The target was a bacterial DUF3253 domain-containing protein.

Target sequence: MPDDKIEIENINTPGRAGRVNRGKYLAMRDALLAVLPDRAPGLTVADAKQALLPRLPEELFPGGSTAGWWLKAVQLDLEAKGRIRRAALKPLHLYRVAD

Starting minibinder: QSEEEEQRNFIIIMAGMLLEDLDEVEETFSTTEVSDVFESLDRLIEEVEDYSSEALSIVRSAKSQFRRAARSRSIAMVRAIKRALRRLKRRFAQ

All structures and effects described here came from computation, and none was measured in an experiment.

We began with p.Ile13Thr. In the binder's first helix, Ile13 lay against the target's Asn10, Arg16 and Ala17, and made a backbone hydrogen bond to Asn10. The change was predicted to be severely damaging, and no reliable binding pose emerged. Threonine is smaller and more polar, so it probably covered this patch poorly. The starting design remained the template, the best design so far, on which each candidate was built and against which it was judged.

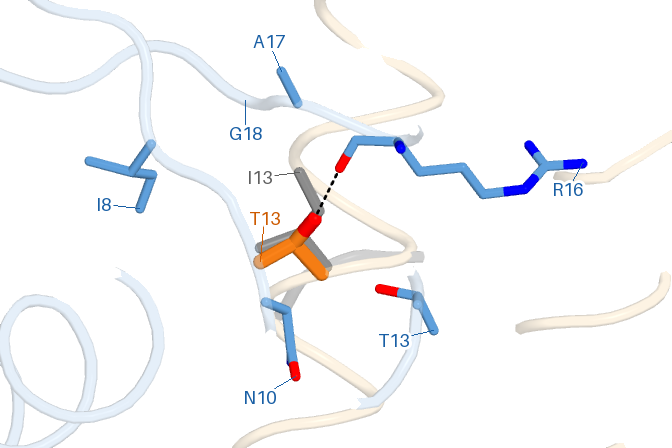
The site of p.Ile13Thr near target Asn10, Arg16 and Ala17, with the old side chain gray, the new one orange and target residues blue. Throughout, dashed lines are the polar contacts of just the one model drawn; the description keeps to bonds found in a majority of the models.

Next came p.Ala93Lys, in the fourth helix, where the alanine's backbone formed a hydrogen bond with target Arg16. This was predicted to be highly damaging, and the binder could not be placed with confidence. Lysine could have offered the same backbone bond, but its positive charge may have repelled the arginine.

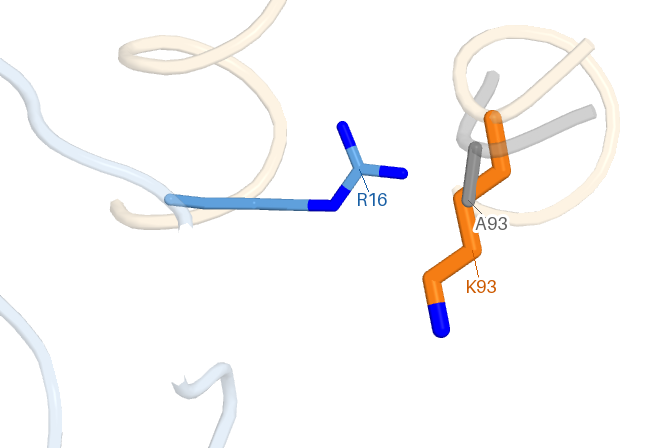
The site of p.Ala93Lys beside target Arg16.

The candidate p.Ile12Leu + p.Arg43Gln involved two helices. Ile12, in the first, touched the target's Thr13 and Arg16, while Arg43, in the second, rested on its Trp69. The pair was predicted to be very damaging and gave no dependable pose. Altered branching at 12 or the loss of a cation beside an aromatic ring could have been responsible, but the two could not be separated.

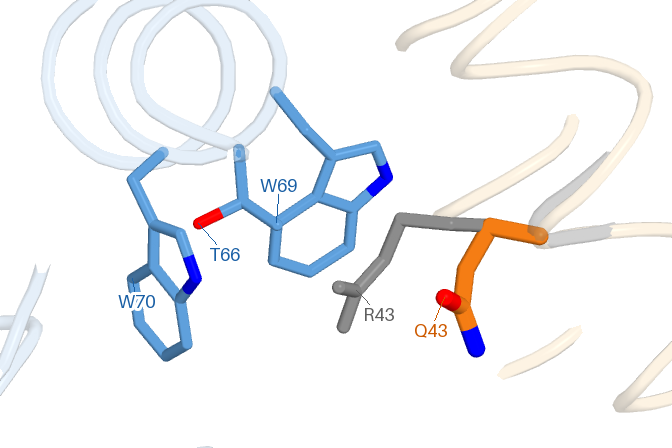
The p.Arg43Gln change, laid onto the template's pose, near target Thr66, Trp69 and Trp70.

With p.Glu20Met we came to a well-connected residue of the first helix. Glu20 hydrogen-bonded to target Asn12, formed a salt bridge with Arg86, and leaned on Lys72 and Leu76. The replacement was predicted to be damaging. Methionine kept only Leu76, and although binder Phe10 gained target Gly18, binder residues 12, 13 and 27 each lost a contact. The site apparently needed the carboxylate's polar bonds, which a hydrophobic chain could not supply.

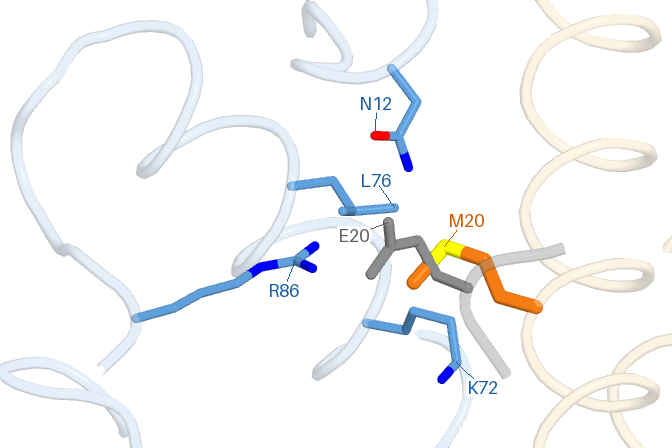
The p.Glu20Met change among target Asn12, Lys72, Leu76 and Arg86.

Farther along that helix, p.Glu27Lys reversed the charge of a residue lying against target Lys90. A strongly damaging effect was predicted, with no trustworthy pose. Repulsion between the two lysines was the likely cause.

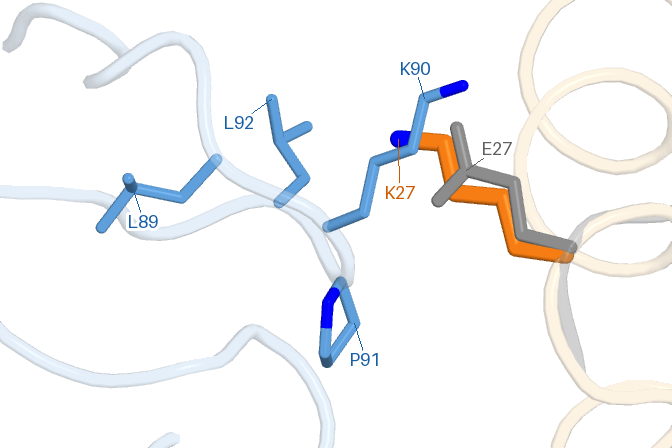
The p.Glu27Lys change, laid onto the template's pose, by target Lys90 and Pro91.

In p.Asp21Leu, the first helix gave up a salt bridge to target Lys72. This was predicted to be highly advantageous, and the candidate became the template. Leucine packed against the same lysine, and in the second helix Thr32 now reached target Lys49 while Asp36 reached Gly68. A lysine has a long hydrocarbon stem beneath its charge. Covering that stem may have been worth more than another ion pair, since binder Glu24 already supplied one.

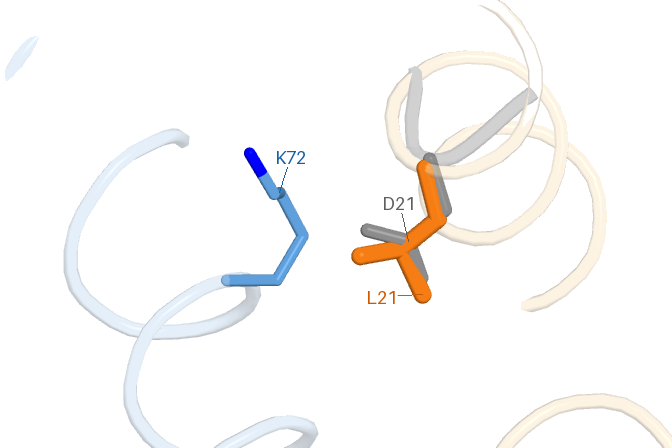
The p.Asp21Leu change against target Lys72.

That same Glu24 was the subject of p.Glu24Arg. Exchanging this salt-bridge partner of target Lys72 for a cation was predicted to be severely damaging, and the pose became uncertain. With Asp21 already gone, the change presumably turned an important remaining attraction into repulsion.

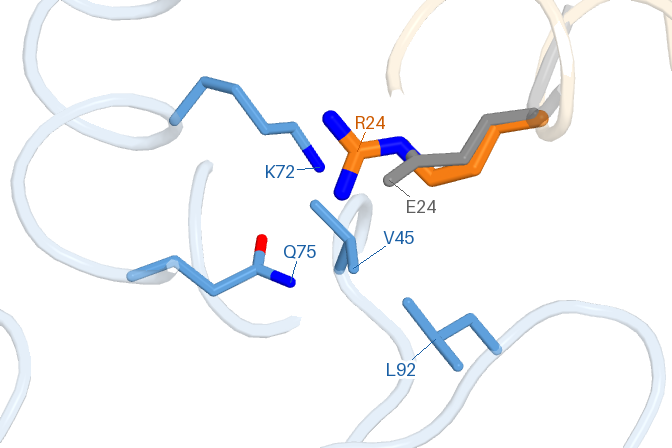
The p.Glu24Arg change, laid onto the template's pose, near target Val45, Lys72 and Gln75.

We then turned to p.Asn9Asp + p.Thr32Ser. Asn9, in the first helix, hydrogen-bonded to target Arg16, and Thr32 packed against target Lys49. Together the changes were predicted to be strongly advantageous, and both entered the template. Asp9 lay against Arg16 and formed a salt bridge with it, while Ser32 made a hydrogen bond to Lys49. Each plausibly gave a positive side chain a better polar partner, though neither was tested alone.

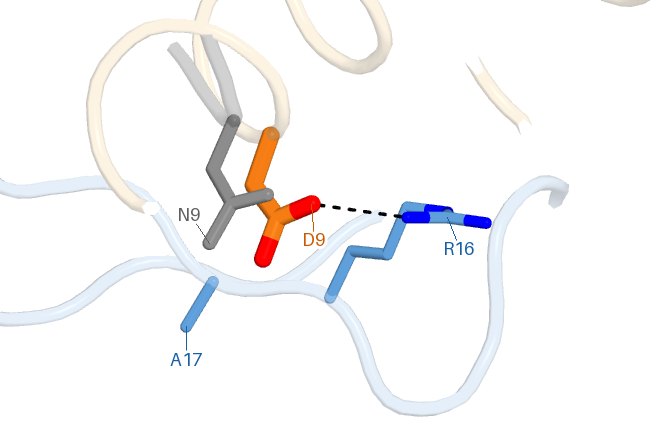
The p.Asn9Asp change beside target Arg16 and Ala17.

The following candidate was p.Leu21Ile + p.Glu39Ala. Leu21 covered target Lys72, and Glu39, in the second helix, touched target Thr66. The prediction for this combination was very damaging. Isoleucine still met Lys72, but alanine had no lasting contact with the target. The cost could have come from shortening residue 39, from isoleucine's branching close to the helix backbone, or from both.

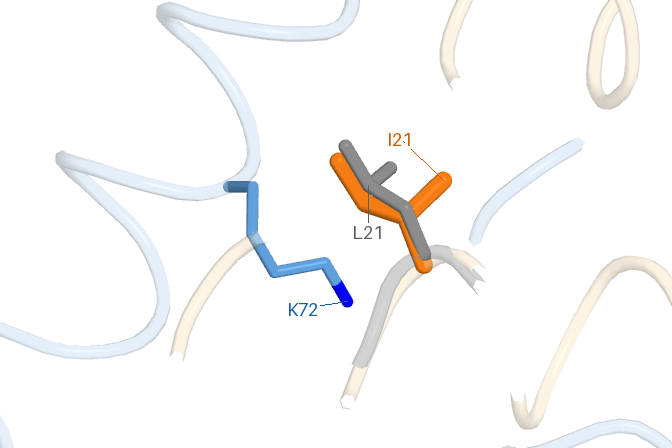
The p.Leu21Ile change against target Lys72.

Position 27 returned with p.Glu27Asn, its glutamate by now only grazing target Lys90. The change was predicted to be tolerated, with no real gain, so the template stood. Asparagine brushed target Pro91 instead. Set beside the earlier lysine result, this suggested that avoiding a positive charge here mattered more than providing a negative one.

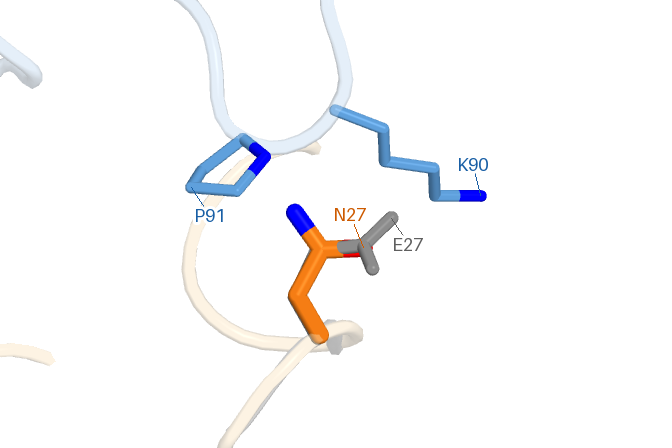
The p.Glu27Asn change near target Lys90 and Pro91.

In p.Arg43Met, the arginine resting on target Trp69 was changed on its own. This was predicted to be damaging. Methionine still touched the ring, but binder Ile12 lost target Thr13 and binder Glu39 lost Thr66. Arginine's flat, charged tip may have suited tryptophan better than a neutral chain did, which would also fit the earlier candidate carrying glutamine.

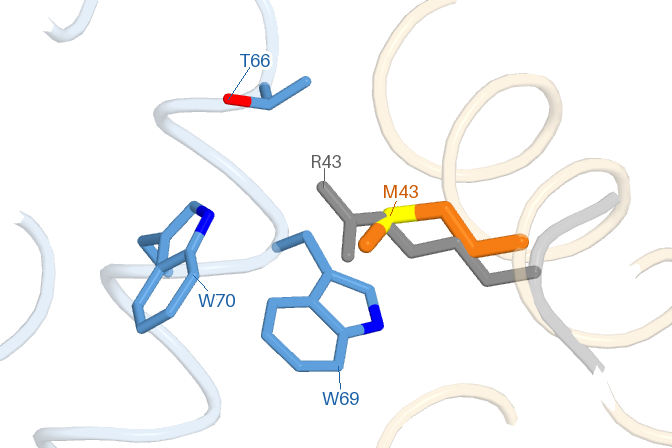
The p.Arg43Met change near target Thr66, Trp69 and Trp70.

The change p.Gly16Ala added a methyl group in the first helix, where glycine scarcely reached target Asn10. It was predicted to be advantageous and was carried into the template. Alanine made light contact with the target's Asn10, Asn12, Thr13 and Leu76. It probably filled a small gap, and it may also have steadied the helix, which glycine tends to loosen.

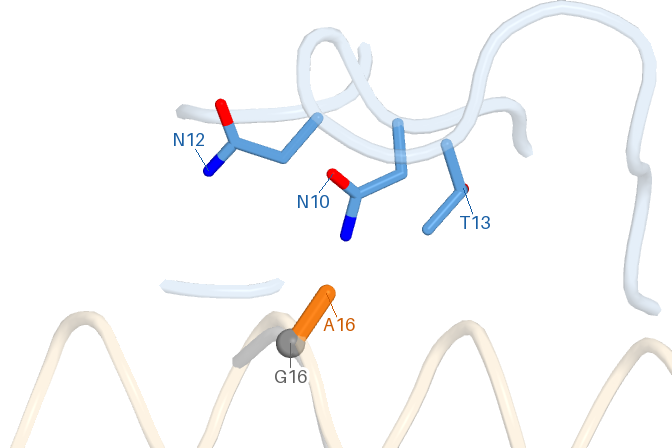
The p.Gly16Ala change facing target Asn10, Asn12 and Thr13.

For p.Glu39Val, the outgoing glutamate touched target Thr66 and Trp69. The predicted effect was neutral, and the change was not kept. Valine retained only Trp69, while binder Glu20 gained a salt bridge to target Lys72. An acid therefore seemed dispensable at 39, although this did not settle which change had harmed the earlier pair containing alanine.

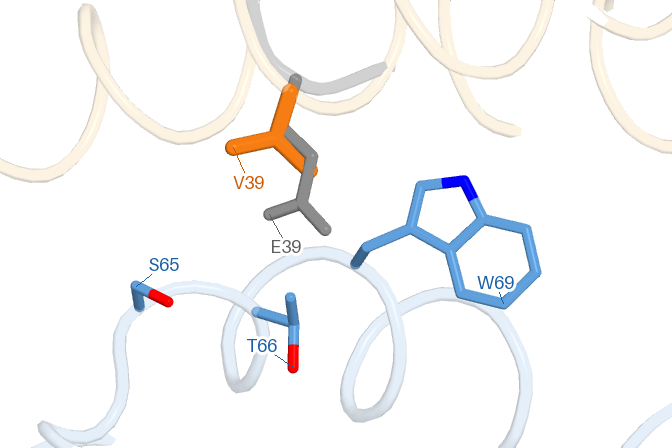
The p.Glu39Val change near target Ser65, Thr66 and Trp69.

Back in the first helix, p.Ile12Val trimmed a side chain lying on target Thr13 and Arg16. It was predicted to be tolerated, leaving the template as it was. Valine held both contacts, though binder Glu24 lost its touch on target Val45. Isoleucine's extra carbon apparently contributed little.

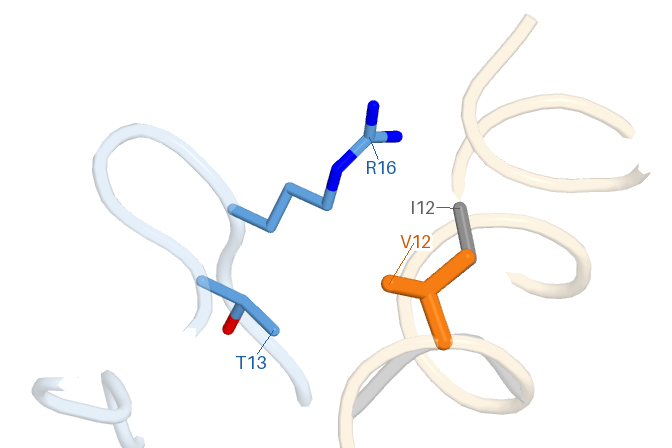
The p.Ile12Val change against target Thr13 and Arg16.

In p.Thr28Val + p.Ser40Ala, two hydroxyl groups were removed. Thr28, in the first helix, had no consistent target contact, and Ser40, in the second, only skimmed target Trp69. This pair too was predicted to be tolerated, and it was not adopted. Val28 stayed clear of the target and Ala40 still skimmed the ring, while binder Glu27 settled against target Pro91. Both positions were probably too peripheral for such modest changes to matter.

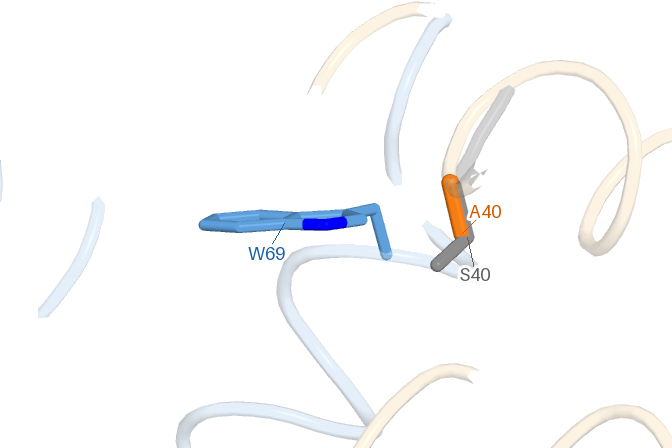
The p.Ser40Ala change beside target Trp69.

With p.Phe10Leu, the first helix lost an aromatic ring that sat on target Val20. The prediction was essentially neutral, so phenylalanine stayed. Leucine made only faint contact with target Gly18 and Arg19. The contacts did not explain why leaving Val20 cost so little.

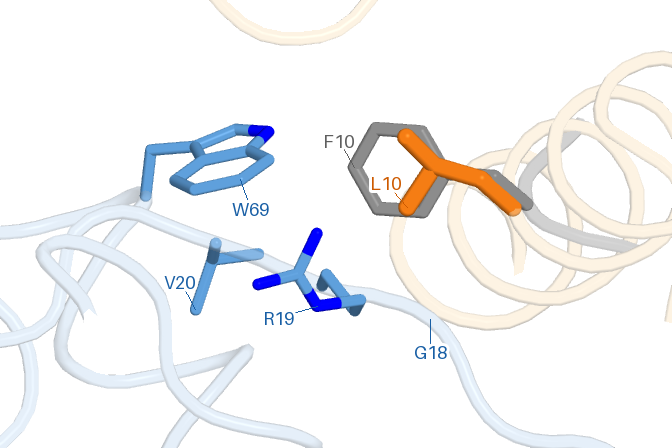
The p.Phe10Leu change near target Gly18, Arg19, Val20 and Trp69.

The candidate p.Ala16Thr enlarged the residue that lightly touched target Asn10, Asn12, Thr13 and Leu76. It was predicted to be damaging. Threonine pressed more firmly on Asn12 and Thr13, but binder Ile12 lost target Thr13 and binder Glu24 lost Val45. The gap seemed to suit a methyl group, whereas a branched side chain may have nudged the helix out of place.

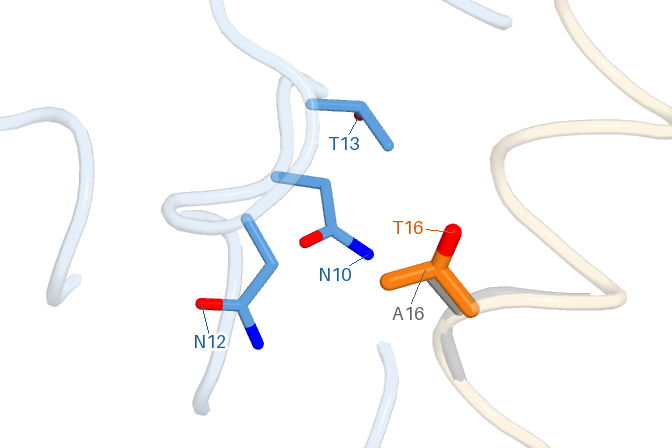
The p.Ala16Thr change facing target Asn10, Asn12 and Thr13.

The best design overall was thus p.Asn9Asp + p.Gly16Ala + p.Asp21Leu + p.Thr32Ser. It was predicted to be highly advantageous relative to the start, and its interface was modelled with confidence.

Final minibinder: QSEEEEQRDFIIIMAAMLLELLDEVEETFSTSEVSDVFESLDRLIEEVEDYSSEALSIVRSAKSQFRRAARSRSIAMVRAIKRALRRLKRRFAQ

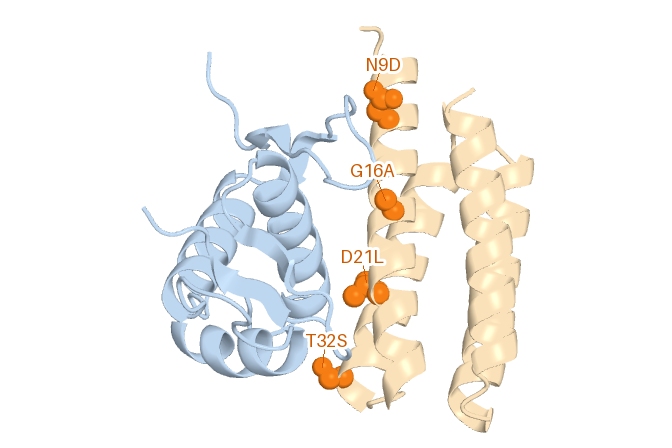
The final complex, with the target pale blue, the binder pale orange and side chains that differ from the start shown as orange spheres.

Taken together, the predictions favored a binder that met the target's positive residues with acidic or polar partners. Binder Asp9 paired with target Arg16, Glu20 with Arg86 and Asn12, Glu24 with Lys72, and Ser32 and Asp36 with Lys49. Between these came close packing: Ile13 on the target's loop around Arg16, a small alanine at binder position 16, and Leu21 on target Lys72. Binder Met17, never varied, lay on the target's Trp69, Lys72, Ala73 and Leu76, and arginine was preferred at 43, against Trp69.

Binder positions 10, 12, 28, 39 and 40 allowed some latitude, as did 27 with neutral asparagine. The predictions argued against threonine at 13 or 16, methionine at 20 or 43, and above all new positive charges at 24, 27 or 93, where the target presented its own.